User: What surface does this antibody Fv cover on its target, the cupin 2 conserved barrel domain-containing protein from Dictyobacter alpinus?

Target sequence: MVEELKASDQSEAQLPHYMTLSDALALAQFEDTKPHVQLISEKDDVRVVLFSFKAGQRLRDHHTSHCIIVQSVQGDLVFSTSDCTARLRPGMVLQLDAHVVHGVVAQTDAIMLLMML

Starting Fv: VH: EVQLQQSGPELVKPGASVKISCKASGYELDVIIIHWVKQSHGKSLEWVGYTIANSPKKGYNQKFKSKATLTLDNSSRTAYMELRSLTSEDSAVYYCVRDSFGTPGRPFVYWGQGTTLTVSS VL: DIKMTQSPSSMYASLGERVTITCKASQGIRNRLSWFQQKPGKSPKTLIYRASNLADGVPSRFSGSGSGQDYSLTISSLEYEDMGIYYCLQYLSYPYTFGAGTKLELK

Computed backbone of the complex, before any changes:
């Protein structure tokens, strides 16, 4: 049976080249010692990244050269900058200007989508 | 600081295969696109293909699709390029090259030191 | 495949001169163009990304310009350390393709 090989090869081949479709909840994978980070898509200078956190895991302070939009897909996170902290619950959307240093701590097991624009 | 360390030079006979490694080190996030570039005769540069950390996704320049196999071992953060059915035209310096997590639109941020492959009878 | 035509293939220049190297793409590439410098025996070094943005640590005498199909790299005042081979790369679409290179030598 070649279903497993065919399924892994089909994700891009079956959609029009102008479209990608990803299931963040199905893609989520967790690691014991650090957040799991994976590229969802990158096209036309737009990068979409999925983070999967076990409770208590953190994303160390960093910045990007792009404006970012961050959303919790599942679970609760605390987002911080030098001046501020904000809780990020499912359904909340956070936008951050380019070059602002930020960090994230998961309060629960969490799945976070980060889009660099 | 991110570094890419490639395996050492190879001298092989025509018809053989070779596997070149590229190990990433440093403390940047694990979202890494690793590209491979062939440089022939110290000048001509050609893109071979890419692999992506934590993803089965990869792609090839059609010119190299029957020549090269690109793989990546996520646990060791090591990318591999296997070249098969070697001829003298495969003699070149091969580079691995990666992007940076926070700078999309810059695919070629960090270059490995290069691996010289010599195919000689 | 997008073809990159780089010119000149080689040139001589004197210290302090303004140097311009060009690349023409076979179709518009929407500024997805990088320039690299390679010194003998070394890996390439990224100078410019997205046609006009200086990479970290690159001297301000380097600049990039252009749009659509036509792009240029300029060195405003040539220094001895600028000798080497320069390449452009389009990264709009796979396969990524390089120009043939420009060898810059001291006159």
């Amino acid at each position: 049976m070649v279903e497993e090989l065919k399924a892994s090869d089909q994700s891009e081949a079956q959609l029009p080249h102008y479209m990608t479709l990803s299931d963040a909840l199905a893609l989520a994978q967790f690691e014991d010692t650090k957040p799991h980070v994976q590229l969802i898509s990158e096209k036309d200078d737009v990068r979409v990244v999925l983070f999967s956190f076990k409770a208590g895991q953190r994303l160390r302070d960093h910045h990007t050269s792009h404006c970012i939009i961050v959303q919790s897909v599942q679970g609760d996170l605390v987002f911080s900058t030098s001046d501020c902290t904000a809780r990020l619950r499912p359904g909340m959307v956070l936008q951050l200007d380019a070059h602002v240093v930020h960090g994230v701590v998961a309060q629960t097991d969490a799945i976070m989508l980060l889009m660099m624009l | 600081e991110v570094q890419l360390q490639q395996s050492g030079p190879e001298l092989v006979k025509p018809g053989a295969s070779v596997k070149i490694s590229c190990k990433a080190s440093g403390y940047e996030l694990d979202v890494i696109i690793i590209h491979w570039v062939k440089q022939s005769h110290g000048k001509s540069l050609e893109w071979v293909g890419y692999t992506i950390a934590n993803s089965p996704k990869k792609g090839y320049n059609q010119k190299f699709k029957s020549k090269a196999t690109l793989t990546l071992d996520n646990s060791s953060r090591t990318a591999y390029m296997e070249l098969r059915s070697l001829t003298s035209e495969d003699s070149a310096v091969y580079y691995c090259v990666r992007d940076s997590f926070g700078t999309p639109g810059r695919p070629f941020v960090y270059w490995g030191q290069g691996t010289t492959l010599t195919v000689s009878s | 495949d997008i073809k990159m035509t780089q010119s000149p293939s080689s040139m001589y220049a004197s210290l302090g001169e303004r140097v311009t190297i060009t690349c023409k793409a076979s179709q518009g590439i929407r500024n997805r163009l990088s320039w690299f410098q390679q010194k003998p025996g070394k890996s390439p070094k990224t100078l410019i990304y997205r046609a006009s943005n200086l990479a970290d640590g690159v001297p301000s005498r380097f600049s990039g310009s252009g749009s659509g199909q036509d792009y240029s790299l300029t060195i405003s005042s040539l220094e001895y350390e600028d000798m080497g081979i320069y390449y452009c790369l389009q990264y709009l679409s796979y396969p990524y393709t390089f120009g043939a290179g420009t060898k810059l030598e001291l006159k």

Advisor: VH covers a hydrophobic strand surface, including target Val37, Leu39, Val49, Phe51 and Met116, along with nearby Arg47 and the loop carrying Ser65. VL meets an acidic loop at target Asp44 and Asp45. All structures and outcomes here are model predictions, untested by experiment. Binder residues are marked VH or VL and numbered sequentially along each chain; unmarked residues are the target's.

User: What happens with VH leucine 29 to methionine and VH arginine 106 to tyrosine?

Advisor: Predicted affinity increases, so this variant becomes the parent sequence. VH Leu29 rests against Phe51 and Leu59, whereas the methionine finds no steady partner, and VH position 106 has none before or after. Elsewhere, VH Pro104 gains contact with Asp45 and the VH Gly105 backbone hydrogen-bonds to Glu42, suggesting an indirect benefit.

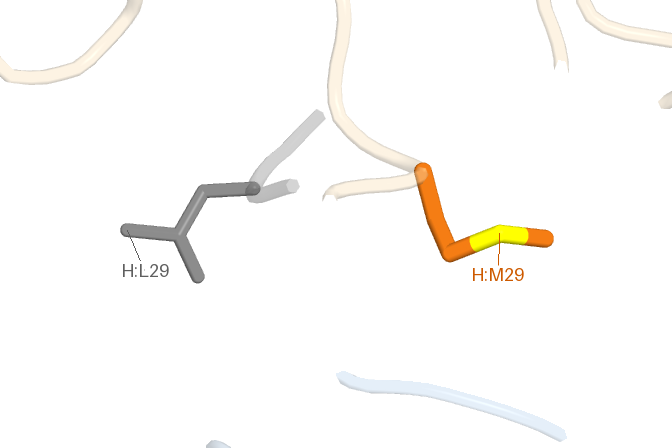
VH leucine 29 to methionine, with no target residue close enough to draw; close-ups show old side chains gray, new ones orange and target residues blue. The close-ups each come from a single predicted structure, whose polar contacts are dashed; a bond that most other predictions lack is treated as absent in the text.

User: How about VH aspartate 30 to isoleucine, isoleucine 52 to tyrosine and threonine 103 to glutamine?

Advisor: This variant ranks worse. In the parent, VH Asp30 only grazes Lys34, VH Ile52 grazes Leu39, and VH Thr103 grazes Arg47 and Ser65. The variant has no reliable pose, so the cause is unclear.

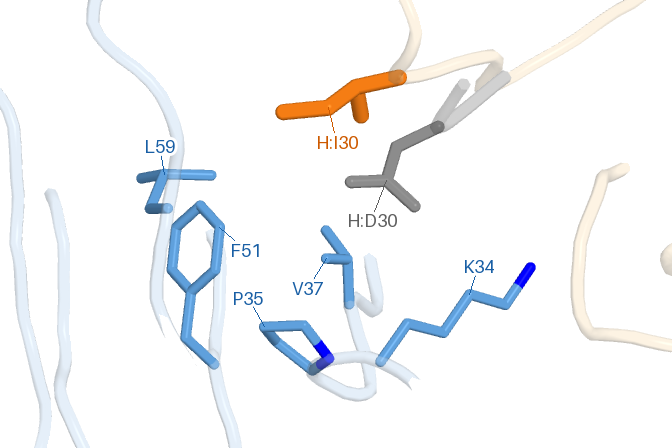
VH aspartate 30 to isoleucine, near target Lys34, Val37 and Phe51.

User: And VH isoleucine 52 to glutamine with VH glycine 102 to aspartate?

Advisor: The pair is predicted to weaken binding. VH Gln52 adds a hydrogen bond to the Leu39 backbone, and VH Asp102 keeps the backbone bonds to Ser65 while touching Thr64. However, VH Asp99 loses its salt bridge to Arg47, and VH Phe101 leaves Val49 and Phe51. Those losses may outweigh the gains.

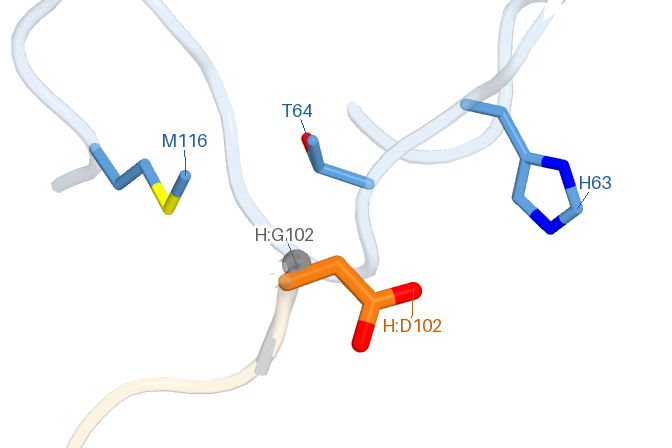
VH glycine 102 to aspartate, beside target His63, Thr64 and Met116.

User: What about VH isoleucine 32 to valine plus VH threonine 103 to isoleucine?

Advisor: Predicted affinity decreases sharply. No dependable pose emerges. Valine shortens a side chain that lies against Leu39, and isoleucine removes a hydroxyl near Ser65; either could matter.

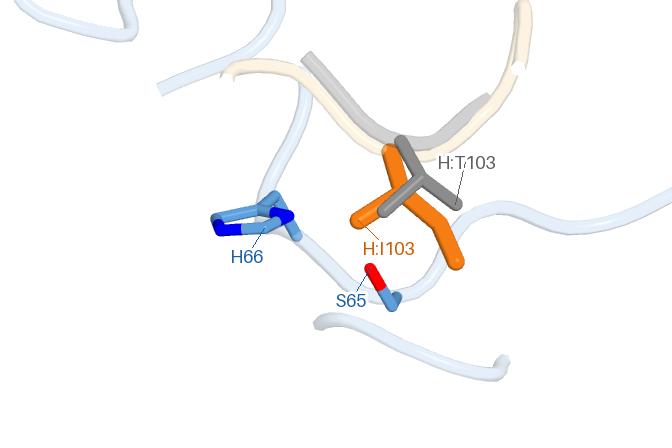
VH threonine 103 to isoleucine, near target Ser65 and His66.

User: Suppose we combine VH isoleucine 32 to aspartate and VH glycine 102 to aspartate?

Advisor: The predicted effect is strongly negative, and the pose is uncertain. A charge beside hydrophobic Leu39 is plausibly costly, as is losing the flexible glycine that bonds to Ser65, but the effects cannot be separated.

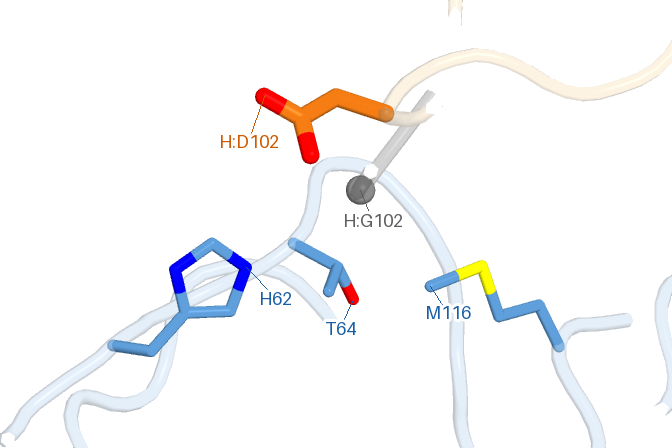
VH glycine 102 to aspartate, among target His62, Thr64 and Met116.

User: What does VH isoleucine 32 to leucine do alone?

Advisor: It is predicted to strengthen binding and is carried forward. VH Leu32 itself gives up steady contact with Leu39, as does VH Ile33, and VH Phe101 leaves Phe51. In exchange, VH Met29 meets Pro35, VH Val31 settles against Val37 and Gln38, and VH Asp99 no longer sits near the like-charged Glu42. Leucine probably helps by repositioning its neighbours.

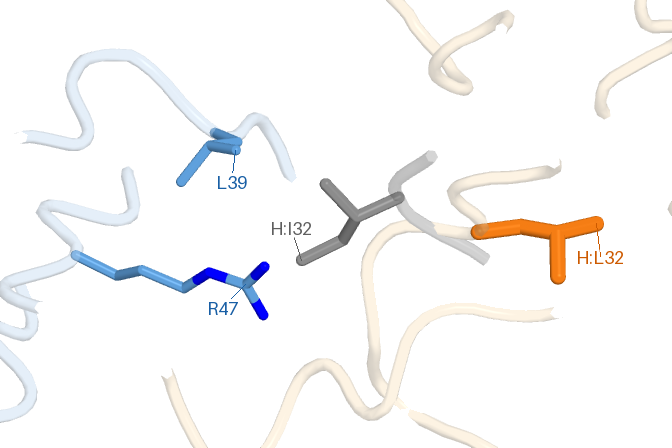
VH isoleucine 32 to leucine, with target Leu39 and Arg47.

User: And VH glutamate 28 to aspartate?

Advisor: That ranks better, giving a new parent sequence. The glutamate merely brushes Arg60, while VH Asp28 forms a salt bridge with it and a backbone hydrogen bond to Lys34. VH Met29 also reaches Arg60. The shorter side chain seems to place the same charge more effectively.

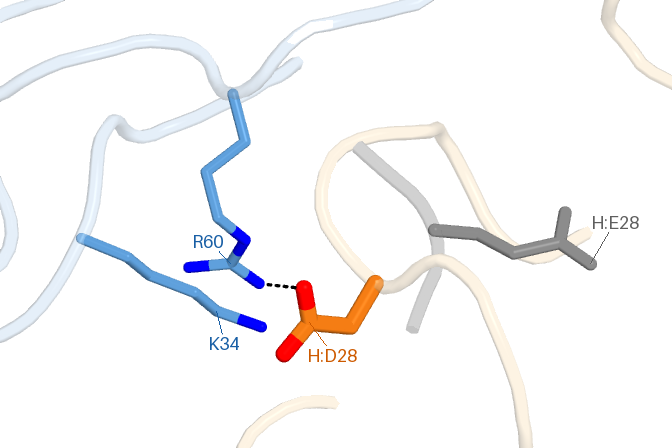
VH glutamate 28 to aspartate, with target Lys34 and Arg60.

User: How do VH aspartate 28 to serine, aspartate 30 to glutamine and glycine 105 to arginine fare?

Advisor: Together they are predicted to weaken binding greatly. No trustworthy pose results. Serine cannot keep the salt bridge to Arg60, a possible cause, although the other substitutions also alter light contacts, VH Asp30 with Val37 and VH Gly105 with Glu42 and Asp45.

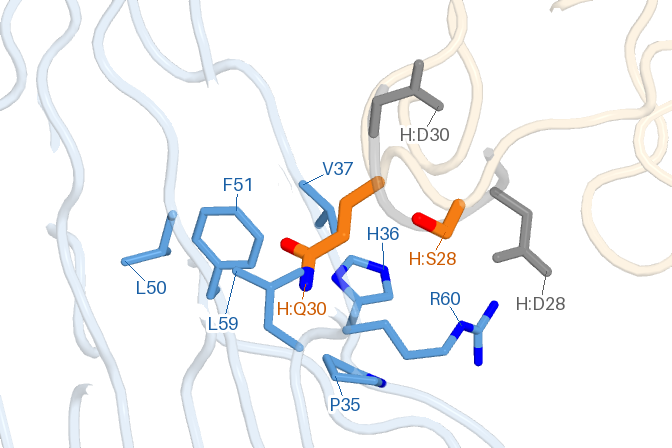
VH aspartate 28 to serine and aspartate 30 to glutamine, overlaid on the parent's pose near target Pro35, Val37 and Arg60.

User: What of VH aspartate 99 to asparagine with VH glycine 105 to lysine?

Advisor: This ranks far worse, with the binder's placement unresolved. Asparagine removes the charge that pairs with Arg47. Lysine might complement Glu42 or Asp45, but it also adds bulk and positive charge to a loop facing Arg47.

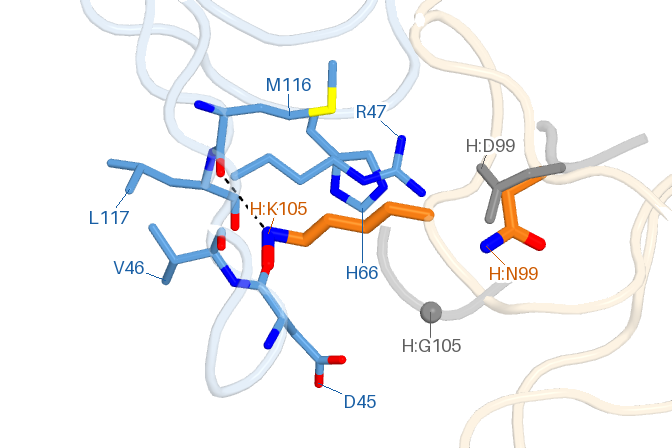
VH aspartate 99 to asparagine and glycine 105 to lysine, near target Asp45, Arg47 and His66.

User: Consider VH tyrosine 27 to leucine, VH asparagine 54 to glycine and VL arginine 30 to lysine.

Advisor: Predicted affinity decreases steeply, and no pose is convincing. In the parent, VH Tyr27 bonds to the Arg60 backbone and leans on His62, VH Asn54 touches His36 and bonds to the Val37 backbone, and VL Arg30 pairs with Asp44. All are altered at once, so blame cannot be assigned.

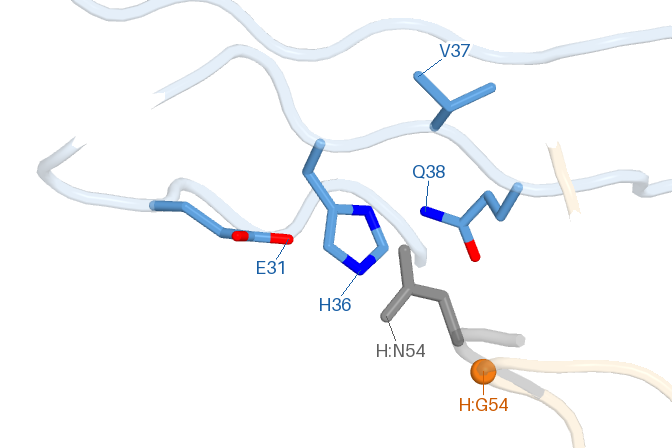
VH asparagine 54 to glycine, near target His36, Val37 and Gln38.

User: What about VH threonine 103 to phenylalanine by itself?

Advisor: The predicted effect is large and negative. VH Thr103 now sits against Ser65 and hydrogen-bonds to it, whereas the variant has no reliable pose. A bulky ring unable to make that bond probably suits this polar spot poorly.

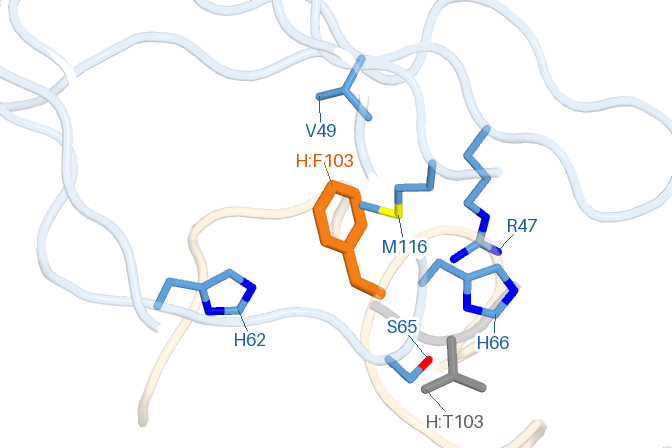
VH threonine 103 to phenylalanine, overlaid on the parent's pose near target Arg47, Ser65 and His66.

User: And VH alanine 53 to serine with VL tyrosine 94 to lysine?

Advisor: The variant ranks better, and both substitutions stay. Neither position holds a steady target contact before or after. VH Asp28 gains a salt bridge to Lys34, but the contacts do not explain how.

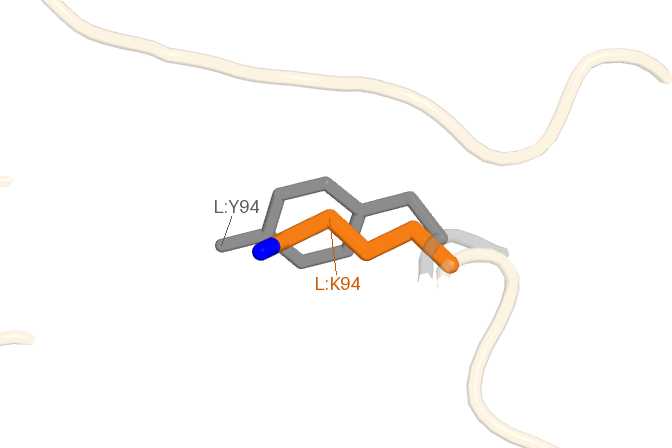
VL tyrosine 94 to lysine, with no target residue near enough to show.

User: What follows from VH threonine 103 to aspartate, VH valine 109 to alanine and VL arginine 50 to lysine?

Advisor: Predicted affinity increases, and all three enter the parent sequence. VH Asp103 preserves the hydrogen bond to Ser65, VL Lys50 preserves the salt bridge to Asp45, and VH position 109 stays out of contact. VH Ser100 loses its backbone bond to Arg47, but VH Asp99 pairs with that arginine and VH Phe101 gains packing against it and Leu39. The loop may be better seated, though no single substitution can take credit.

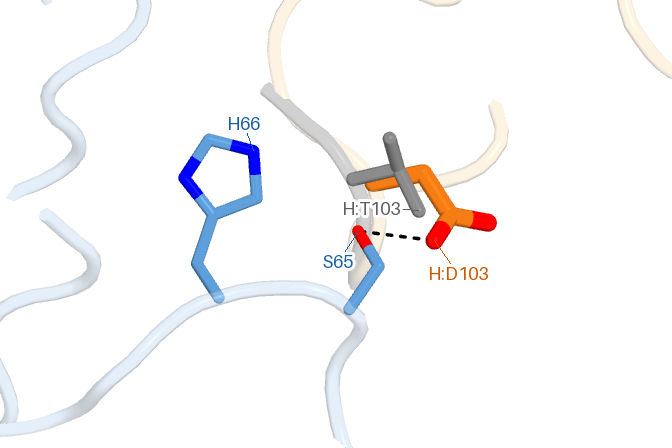
VH threonine 103 to aspartate, beside target Ser65 and His66.

User: How about VH phenylalanine 101 to alanine and VH glycine 102 to valine?

Advisor: They are predicted to weaken binding substantially. VH Phe101 packs among Leu39, Arg47, Val49 and Met116, while alanine only skims Arg47 and Met116. VH Val102 reaches Val49 and bonds to Thr64 in place of Ser65. VH residues 27 to 29 also lose contacts with Arg60, suggesting that the disturbance spreads across the interface.

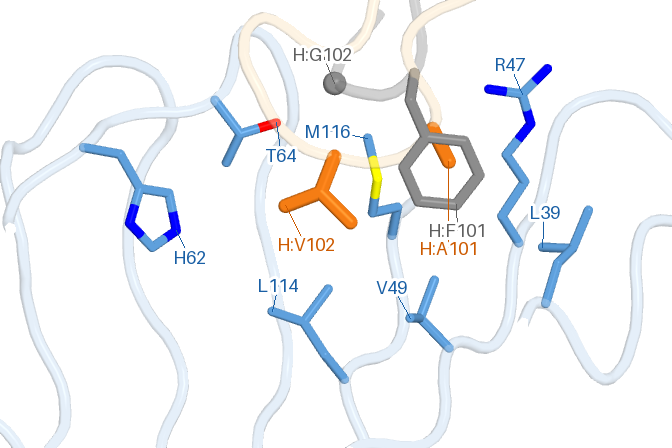
VH phenylalanine 101 to alanine and glycine 102 to valine, among target Leu39, Arg47, Val49 and Met116.

User: And VH tyrosine 27 to phenylalanine?

Advisor: The predicted effect is negative, so the parent stands. The ring still touches His62, but the hydrogen bonds to His62 and the Arg60 backbone disappear, and VH Met29 leaves Pro35. Since only a hydroxyl is removed, that group probably helps anchor the loop.

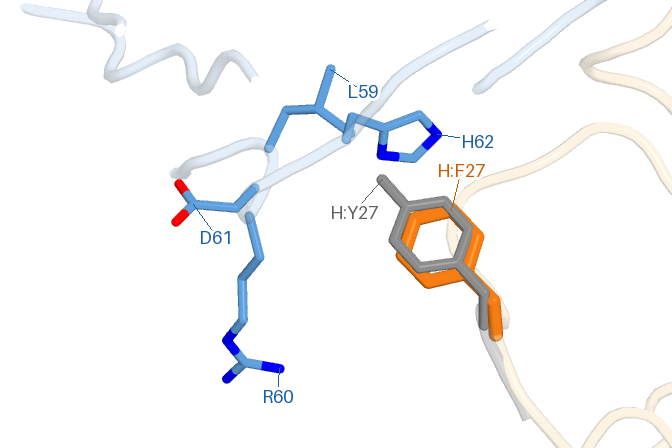
VH tyrosine 27 to phenylalanine, beside target Arg60 and His62.

User: Which design is best overall, and what does this target want from a binder?

Advisor: The best is the parent formed by adding VH Asp103, VH Ala109 and VL Lys50. It ranks far better than the start and has a confidently modelled interface.

Final Fv: VH: EVQLQQSGPELVKPGASVKISCKASGYDMDVLIIHWVKQSHGKSLEWVGYTISNSPKKGYNQKFKSKATLTLDNSSRTAYMELRSLTSEDSAVYYCVRDSFGDPGYPFAYWGQGTTLTVSS VL: DIKMTQSPSSMYASLGERVTITCKASQGIRNRLSWFQQKPGKSPKTLIYKASNLADGVPSRFSGSGSGQDYSLTISSLEYEDMGIYYCLQYLSKPYTFGAGTKLELK

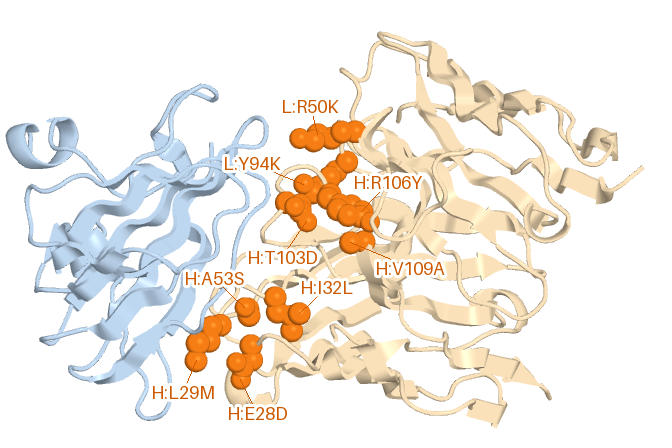
The final complex, with the target pale blue, the binder pale orange and side chains that differ from the start as orange spheres.

The predictions favor a hydrophobic centre with a polar rim. In the centre, VH Phe101 and Pro104 cover the area around Arg47 and Met116, while VH Met29 and Val31 meet Pro35 and Val37 to Leu39, apparently helped by leucine at VH 32. Ser65 suits glycine at VH 102 and a small hydrogen-bonding side chain at VH 103.

Around the rim, the predictions favor tyrosine at VH 27 for Arg60 and His62, and aspartate at VH 28 for Lys34 and Arg60. The best design also keeps VH Asp99 against Arg47, VH Asn54 against the Val37 backbone, and positive charges at VL 30, 32 and 50 against Asp44 and Asp45.

The clearest things to avoid are a bulky aromatic at VH 103 and loss of the VH Tyr27 hydroxyl. Shrinking VH Phe101, replacing VH Gly102 or Gly105, and neutralizing VH Asp28 or Asp99 also look unfavorable, though that evidence comes only from combined substitutions.